A histidine on a loop stood out in a site otherwise built from helices. It belonged to our target, the RNA-free ribonuclease P of Hyperthermus butylicus.

The target's sequence was: MAEARLQRLLRVYVLDTSALTDTRLRSLLGSGSLDEAVRRFAELIASVRIAYGVEVYMPPTVYEEARRFLLSNGVTVQSFEALAAWITIKPPTRHEIRIPASIVRDYVEEVRARLARGLRVAEEHVRRAFEAGGLYAAETASREARREKLGAIIRGLRERYREATRHGMLDSVEDLDAVLLALEVRGVLVSNDEGVRRFAEALGVISIDPPKFISVLQGLLRHSKTGGVAREEAHSTS

The binder, an antibody Fv, began as: VH: EVQLLESGGGLVQPGGSLRLSCAASGFTFSDYAMSWVRQAPGKGLEWVSAISGSGGYTYYADSVKGRFTISRDNSKNTLYLQMNSLRAEDTAVYYCARHSEGVRDYYFDYWGQGTLVTVSS VL: NFMLTQPHSVSESPGKTVTISCTRSSGEIASDYVQWYQQRPGSSPTTVIYEDDQRPSGVPDRFSGSIDSSSNSASLTISGLKTEDEADYYCQSYDYDNYVVFGGGTKLTVL

The two are predicted to dock like this:
Amino acid sequence: MAEARLQRLLRVYVLDTSALTDTRLRSLLGSGSLDEAVRRFAELIASVRIAYGVEVYMPPTVYEEARRFLLSNGVTVQSFEALAAWITIKPPTRHEIRIPASIVRDYVEEVRARLARGLRVAEEHVRRAFEAGGLYAAETASREARREKLGAIIRGLRERYREATRHGMLDSVEDLDAVLLALEVRGVLVSNDEGVRRFAEALGVISIDPPKFISVLQGLLRHSKTGGVAREEAHSTS
Amino acid sequence: EVQLLESGGGLVQPGGSLRLSCAASGFTFSDYAMSWVRQAPGKGLEWVSAISGSGGYTYYADSVKGRFTISRDNSKNTLYLQMNSLRAEDTAVYYCARHSEGVRDYYFDYWGQGTLVTVSS
Amino acid sequence: NFMLTQPHSVSESPGKTVTISCTRSSGEIASDYVQWYQQRPGSSPTTVIYEDDQRPSGVPDRFSGSIDSSSNSASLTISGLKTEDEADYYCQSYDYDNYVVFGGGTKLTVL
Repeated sequence: MAEARLQRLLRVYVLDTSALTDTRLRSLLGSGSLDEAVRRFAELIASVRIAYGVEVYMPPTVYEEARRFLLSNGVTVQSFEALAAWITIKPPTRHEIRIPASIVRDYVEEVRARLARGLRVAEEHVRRAFEAGGLYAAETASREARREKLGAIIRGLRERYREATRHGMLDSVEDLDAVLLALEVRGVLVSNDEGVRRFAEALGVISIDPPKFISVLQGLLRHSKTGGVAREEAHSTS
Repeated sequence: EVQLLESGGGLVQPGGSLRLSCAASGFTFSDYAMSWVRQAPGKGLEWVSAISGSGGYTYYADSVKGRFTISRDNSKNTLYLQMNSLRAEDTAVYYCARHSEGVRDYYFDYWGQGTLVTVSS
Repeated sequence: NFMLTQPHSVSESPGKTVTISCTRSSGEIASDYVQWYQQRPGSSPTTVIYEDDQRPSGVPDRFSGSIDSSSNSASLTISGLKTEDEADYYCQSYDYDNYVVFGGGTKLTVL
């Protein structure tokens, strides 16, 4: 396989929100602030677009989520718009995308398994509340002490329930849109979310994490500096 | 009348590879998640890997991750385990096991007879 | 991942009752269902308890399972011991990432 043809096959990427919110982004881009990291990310994407025609996509739902996060965390509108100028915002064509029924069946079984675990967590915390509130002991404890104990049990229930039912699972429409767009455009999904990546890979979508994505783009630019060319047939010295 | 029949075990040197097969019959294979479970001679059961009914979701024990690959061919009703970079501690009887369905999703309701893998110099 | 710890061996006379424990090292025993498997010498495992305390069809009612949240353990109880109960017994559970965990196994000897 010719190097230029391989580089063309690595031309399309789809970002989910985690690609822009990954805490490692600042250090990987050598930046002291998130705003500076966003500007450097924009420069990186622009450079590979210009040198190799690398396309970066994002669904509108992911775009809006990422925008809210970044602006709320000190990124200026100017820096965000500089990044967005190099990203193609495109909704997946949901009504034309087909998913094998067996993949949907597997997803349903995963949901059922996680709901069963959530029920077990709930039952355990009901048992804890009953024991802590035992008719006799509850009558002797102060009202404040009983309220604090109940609050701690409820907080524990919420945390354990979330872990049991949602950890490592595709559970948002924004994440689904990123996967669907990657499937549609035959792009590589960029995400650090294990549930999102697992679902994408079940559909045959290649996925990488944000550190690997940055490494790949930086590697392309190093190749460009050593005399690479922008198109397949131009891999010669022309 | 559920039947699971493992094959492909044998003697192999450290660093070598083997591919195990499990032929399934008596049920709709693609509706069931499957696991490989191993048992070293004289030792207990150790879970190795699992795969969803479609084959789209795979799971691995830390001890085999990166070296073993579980797969299935639903058109042939066959479960596979590709074992690479074999080590002496991989020596075991390897069982094919079916996951229960419904509210019983997490127990192994049927097991094969097992196939012996020996990794020795 | 967590570990499930079982006694290495237990023994008891025919007609008596034995209890095999299965203690979870981290996380809560009640968070995930516990299964129990019986393995006779030279045979594949078979299920004797699933979902903490349920028996598959064909398993005698002298086999029972239970959960104790205060000791963070599960138990298999076999009453009216018979010589054919002599086997290895394994508990099994799941973590929230769908990893399957087996206990180390208990050899039951019926004297």

None of these antibodies was made or assayed, and both the structures and the effects on binding were predicted. Numbering ran sequentially along each chain, without an antibody numbering scheme. I'll mark antibody residues VH or VL, leave target residues bare, and call the best design at each point the reference.

The starting antibody, our first reference, had no reliable placement on the target. The first mutant combined VH D31Q in CDR-H1 with VH Y106I in CDR-H3, and predicted binding stayed just as poor. Removing a charge and an aromatic ring left the placement uncertain, with no contacts worth interpreting.

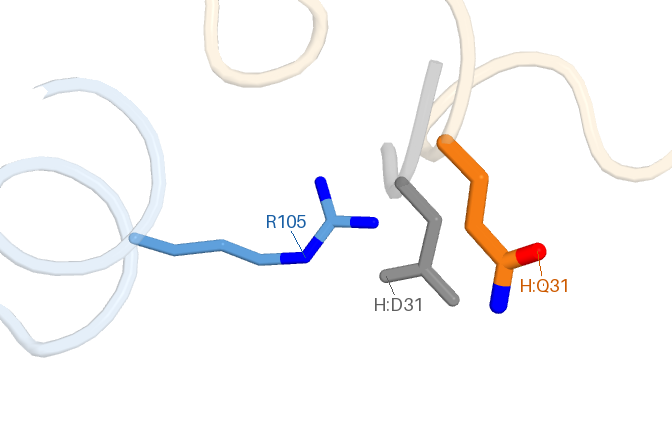
VH D31Q is shown near target R105, with the old side chain gray, the new one orange and target residues blue. Here and below, any dashes link polar atoms that lie close in one sampled model; the text follows the consensus of the predictions, so the two can differ.

Next came VL S31D in CDR-L1, which left the modelled interaction equally poor. The added carboxylate did not settle the antibody anywhere.

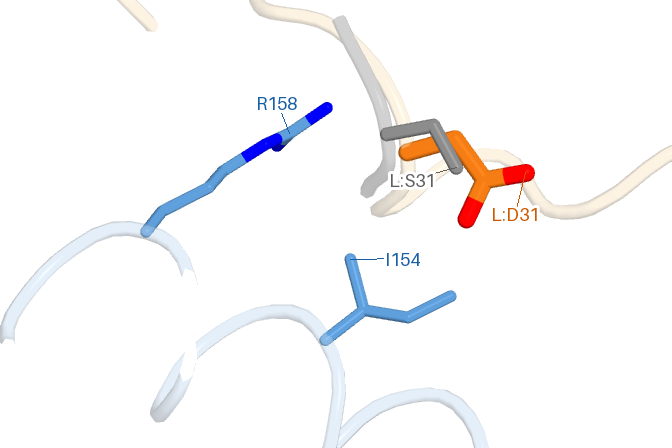
VL S31D is shown with target I154 and R158, the old binder laid onto the new pose.

The third mutant carried VH Y57F in CDR-H2, VL E28D in CDR-L1 and VL N98D in CDR-L3. Again, predicted binding did not change, and no trustworthy interface emerged.

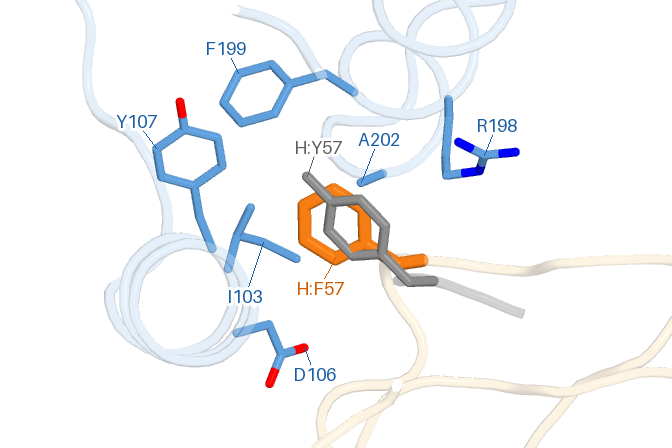
VH Y57F is shown among target I103, D106, Y107, R198, F199 and A202.

VH T58K, in CDR-H2, was predicted to improve binding greatly. The antibody now took a defined position, with the backbone of VH K58 hydrogen-bonded to R198. Threonine has the same backbone, so this contact did not explain why lysine mattered. In this arrangement, CDR-H2 lay against D106 and R198, while the acids of CDR-L1 faced a group of target arginines. This mutant became the reference.

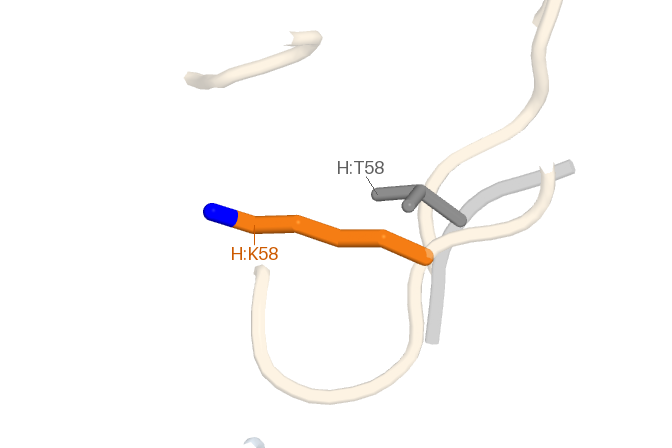
VH T58K is shown with no target residue close enough to be drawn.

On that background, VL S31D, D32N and N98D together were predicted to impair binding. VL S31 had only grazed the target, whereas the aspartate rested on V121 and formed a salt bridge with R160. VL D98 paired with R198, where the asparagine had held nothing steadily. But VL N32 lost the old aspartate's salt bridge to R117 and its backbone hydrogen bond to R120. The antibody also shifted, gaining some VH contacts while separating VH K65 from E194. Plausible new charge pairs were evidently not enough, and the reference stayed.

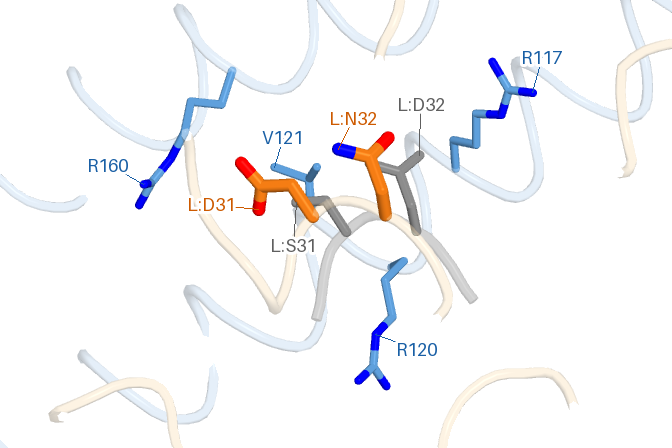
VL S31D and D32N are shown with target R117, R120, V121 and R160.

With VH S54Y, VL A30W and VL Y33D, the modelled interaction got weaker. In CDR-H2, VH S54 had hydrogen-bonded to D106 through its hydroxyl; the tyrosine used its backbone instead and leaned on S102 and R105. In CDR-L1, VL W30 merely kept alanine's contacts with R120 and E124, and VL D33 traded aromatic packing against R120 for a salt bridge. The antibody moved, pulling VH Y57 off D106 and loosening VL E28 from R160. The added bulk may have been awkward to fit, though no mutation was tested alone.

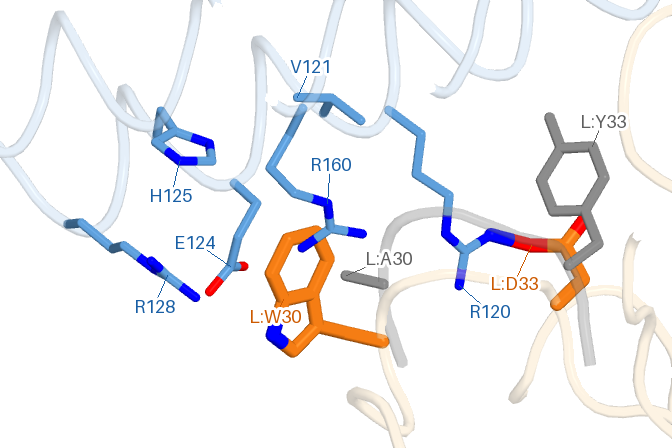
VL A30W and Y33D are shown with target R120, V121, E124, H125, R128 and R160.

The pair VL E28D and S31D was predicted to be damaging. VL E28 had bridged to both R128 and R160. Aspartate, one methylene shorter, kept R128 but sat near the like charge of E124, while VL D31 took over R160. Elsewhere, the salt bridges from VL D32 to R117 and VL D52 to R120 disappeared, and VH D105 picked up those arginines. My inference was that glutamate's reach suited this spot, where an acid lay among the target's bases.

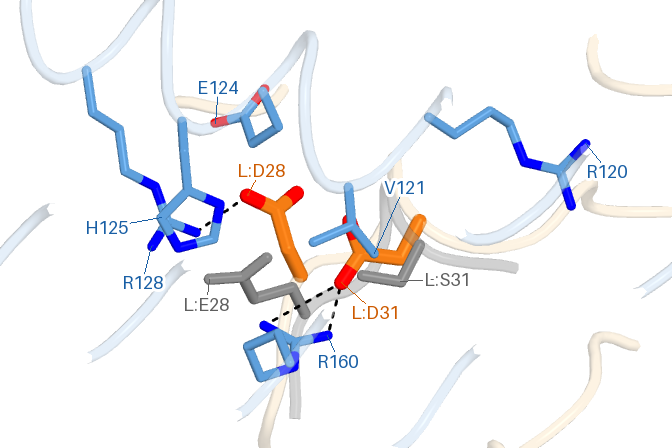
VL E28D and S31D are shown with target R120, V121, E124, H125, R128 and R160.

What about VL D32N with VL Y99L? They were predicted to be tolerated, with no real gain, and were not kept. VL N32 gave up the R117 salt bridge and only brushed R120, while VL L99 in CDR-L3 lost the tyrosine's faint contacts with E194 and R198. VH D105 paired with R117, perhaps compensating for the missing acid.

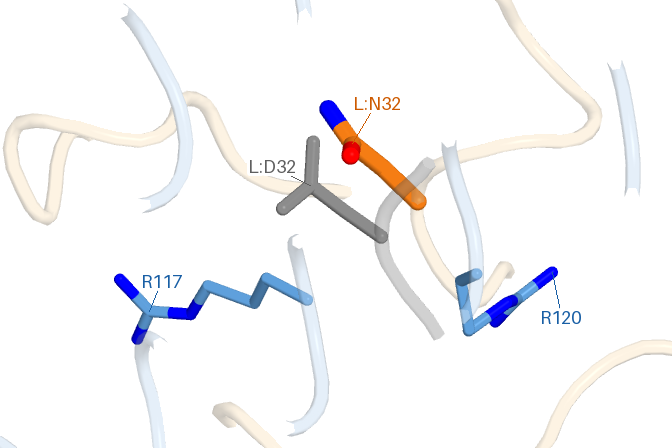
VL D32N is shown beside target R117 and R120.

Combining VL S31D with VL Y96W left predicted binding about the same. In CDR-L3, the tyrosine had skimmed R114, R117 and H167. Tryptophan lay against both arginines and the stretch from E163 to H167, hydrogen-bonding to the backbone of that loop histidine. VL D31 again paired with R160, but VL E28 lost its R128 salt bridge and its packing against R160, and VL S69 lost its hydrogen bond to E124. Gains and losses may have cancelled, so the reference still carried only VH T58K.

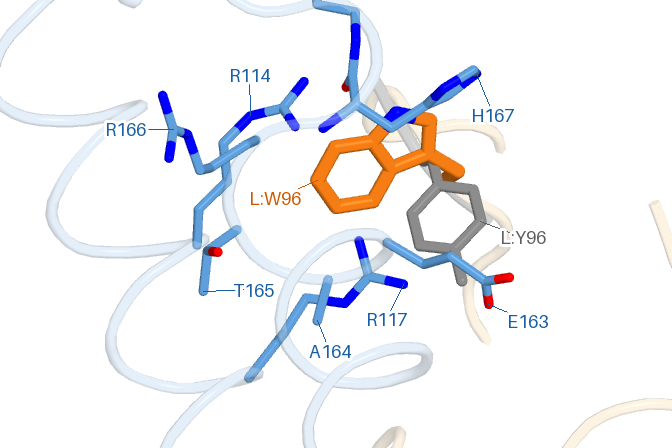
VL Y96W is shown with target R114, R117 and the stretch from E163 to G168.

The next mutant, VH S52K and Y57F with VL D97S, was predicted to be advantageous. VH S52 had hydrogen-bonded to D106; the longer lysine lay along D106 and E110 and formed a salt bridge with the latter. VH F57 kept the tyrosine's contacts with D106, R198, F199 and A202 and added I103, as might suit a ring without a hydroxyl in a partly hydrophobic patch. VL S97, in CDR-L3, removed a negative charge from beside E194 and lightly met H167. Each change made chemical sense, but their contributions could not be separated. All three entered the reference.

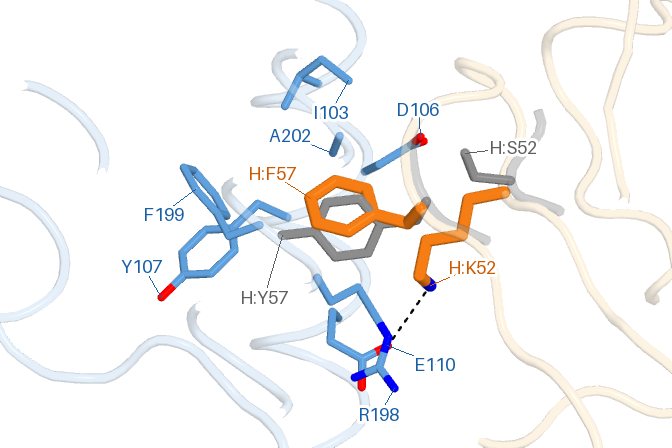
VH Y57F and S52K are shown with target I103, D106, Y107, E110, R198, F199 and A202.

Adding VL G27K and V100W made the modelled interaction neither clearly stronger nor weaker. The CDR-L1 glycine had scarcely reached R160. Lysine formed a salt bridge with E163 but also pressed against the positive R160, which may have offset the attraction. Neither valine nor tryptophan at VL 100 held the target steadily. The reference was unchanged.

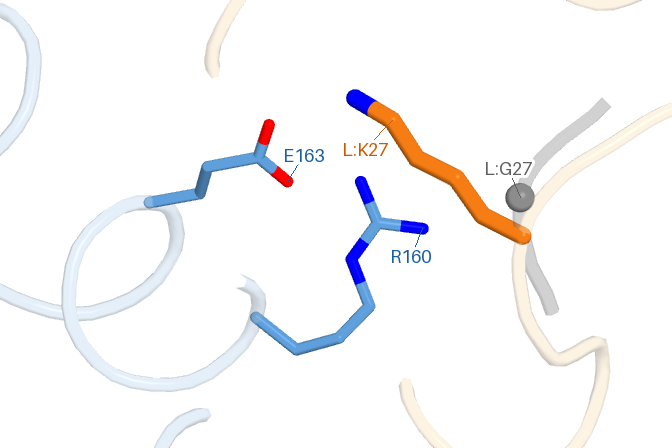
VL G27K is shown with target R160 and E163.

VL G27K with VL D32N was predicted to improve binding slightly. This time VL K27 only brushed E163. VL D32 had already become marginal in the reference, near R117 and R120, and the asparagine kept just a glancing contact with R117. VL Y99 lost a hydrogen bond to E194. These contacts did not explain the small gain, but both mutations were carried forward.

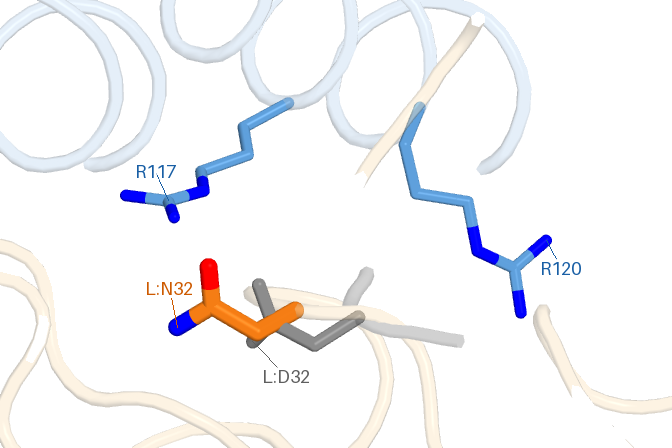
VL D32N is shown with target R117 and R120.

Then came VH S54T, R104Y and Y106K, and the modelled interaction weakened. VH T54 still hydrogen-bonded to D106 and added a bond to the backbone of S102, but lost serine's packing against I103 and its backbone bond to D106. In CDR-H3, VH Y104 touched A113 as well as the arginine's partner A116, and VH K106 grazed E109 where tyrosine had made no lasting contact. Meanwhile VH K52 turned toward E109, losing its packing against E110, and VH F57 exchanged I103 for Y107. The branched threonine may have disturbed CDR-H2, although the CDR-H3 changes could also have been responsible.

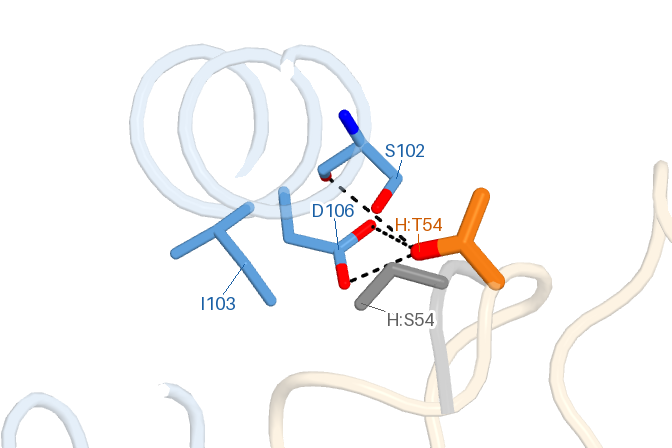
VH S54T is shown with target S102, I103 and D106.

VL S97E alone was predicted to be tolerated, without benefit, and was not kept. Serine had lightly touched R114, H167 and E194. Glutamate reached G168 and paired with R198, but put a negative charge back near E194, and neighbouring VL Y96 and N98 lost contacts. Attraction and repulsion plausibly balanced.

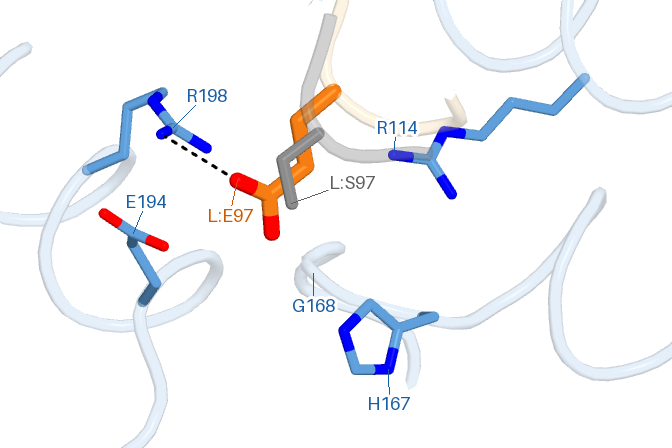
VL S97E is shown with target R114, H167, G168, E194 and R198.

The best design overall therefore carried VH S52K, Y57F and T58K with VL G27K, D32N and D97S. It had a confidently modelled interface and was predicted to bind far better than the start.

Its sequence was: VH: EVQLLESGGGLVQPGGSLRLSCAASGFTFSDYAMSWVRQAPGKGLEWVSAIKGSGGFKYYADSVKGRFTISRDNSKNTLYLQMNSLRAEDTAVYYCARHSEGVRDYYFDYWGQGTLVTVSS VL: NFMLTQPHSVSESPGKTVTISCTRSSKEIASNYVQWYQQRPGSSPTTVIYEDDQRPSGVPDRFSGSIDSSSNSASLTISGLKTEDEADYYCQSYDYSNYVVFGGGTKLTVL

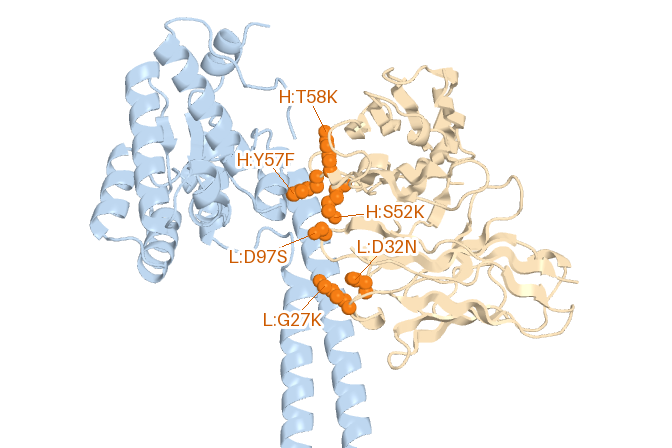
The whole final complex is shown with the target pale blue, the binder pale orange and the side chains that differ from the start as orange spheres.

So what did this target want? In CDR-H2, the predictions favored lysine at VH 58, the only mutation to give a large gain alone, though its mechanism remained unclear. Around it they favored a lysine at VH 52 reaching E110, a small serine at VH 54 bonding to D106, and a phenylalanine at VH 57 against I103, F199 and A202, with VH Y59 resting on R198.

Across the target's arginines, they favored well-placed acids: VH D31 for R105, VH D105 for R117, VL D52 for R120 alongside the ring of VL Y33, and the longer VL E28 for R128 and R160. In CDR-L3, they favored an aromatic at VL 96 against E163 and A164, with either serine or glutamate acceptable at VL 97.

They argued against the combinations that enlarged VH 54 or shortened VL 28, and an extra acid at VL 31 never featured in an improvement. On this surface of mixed charges, a new salt bridge often brought no predicted gain when it came with a like-charged neighbour or displaced an existing contact.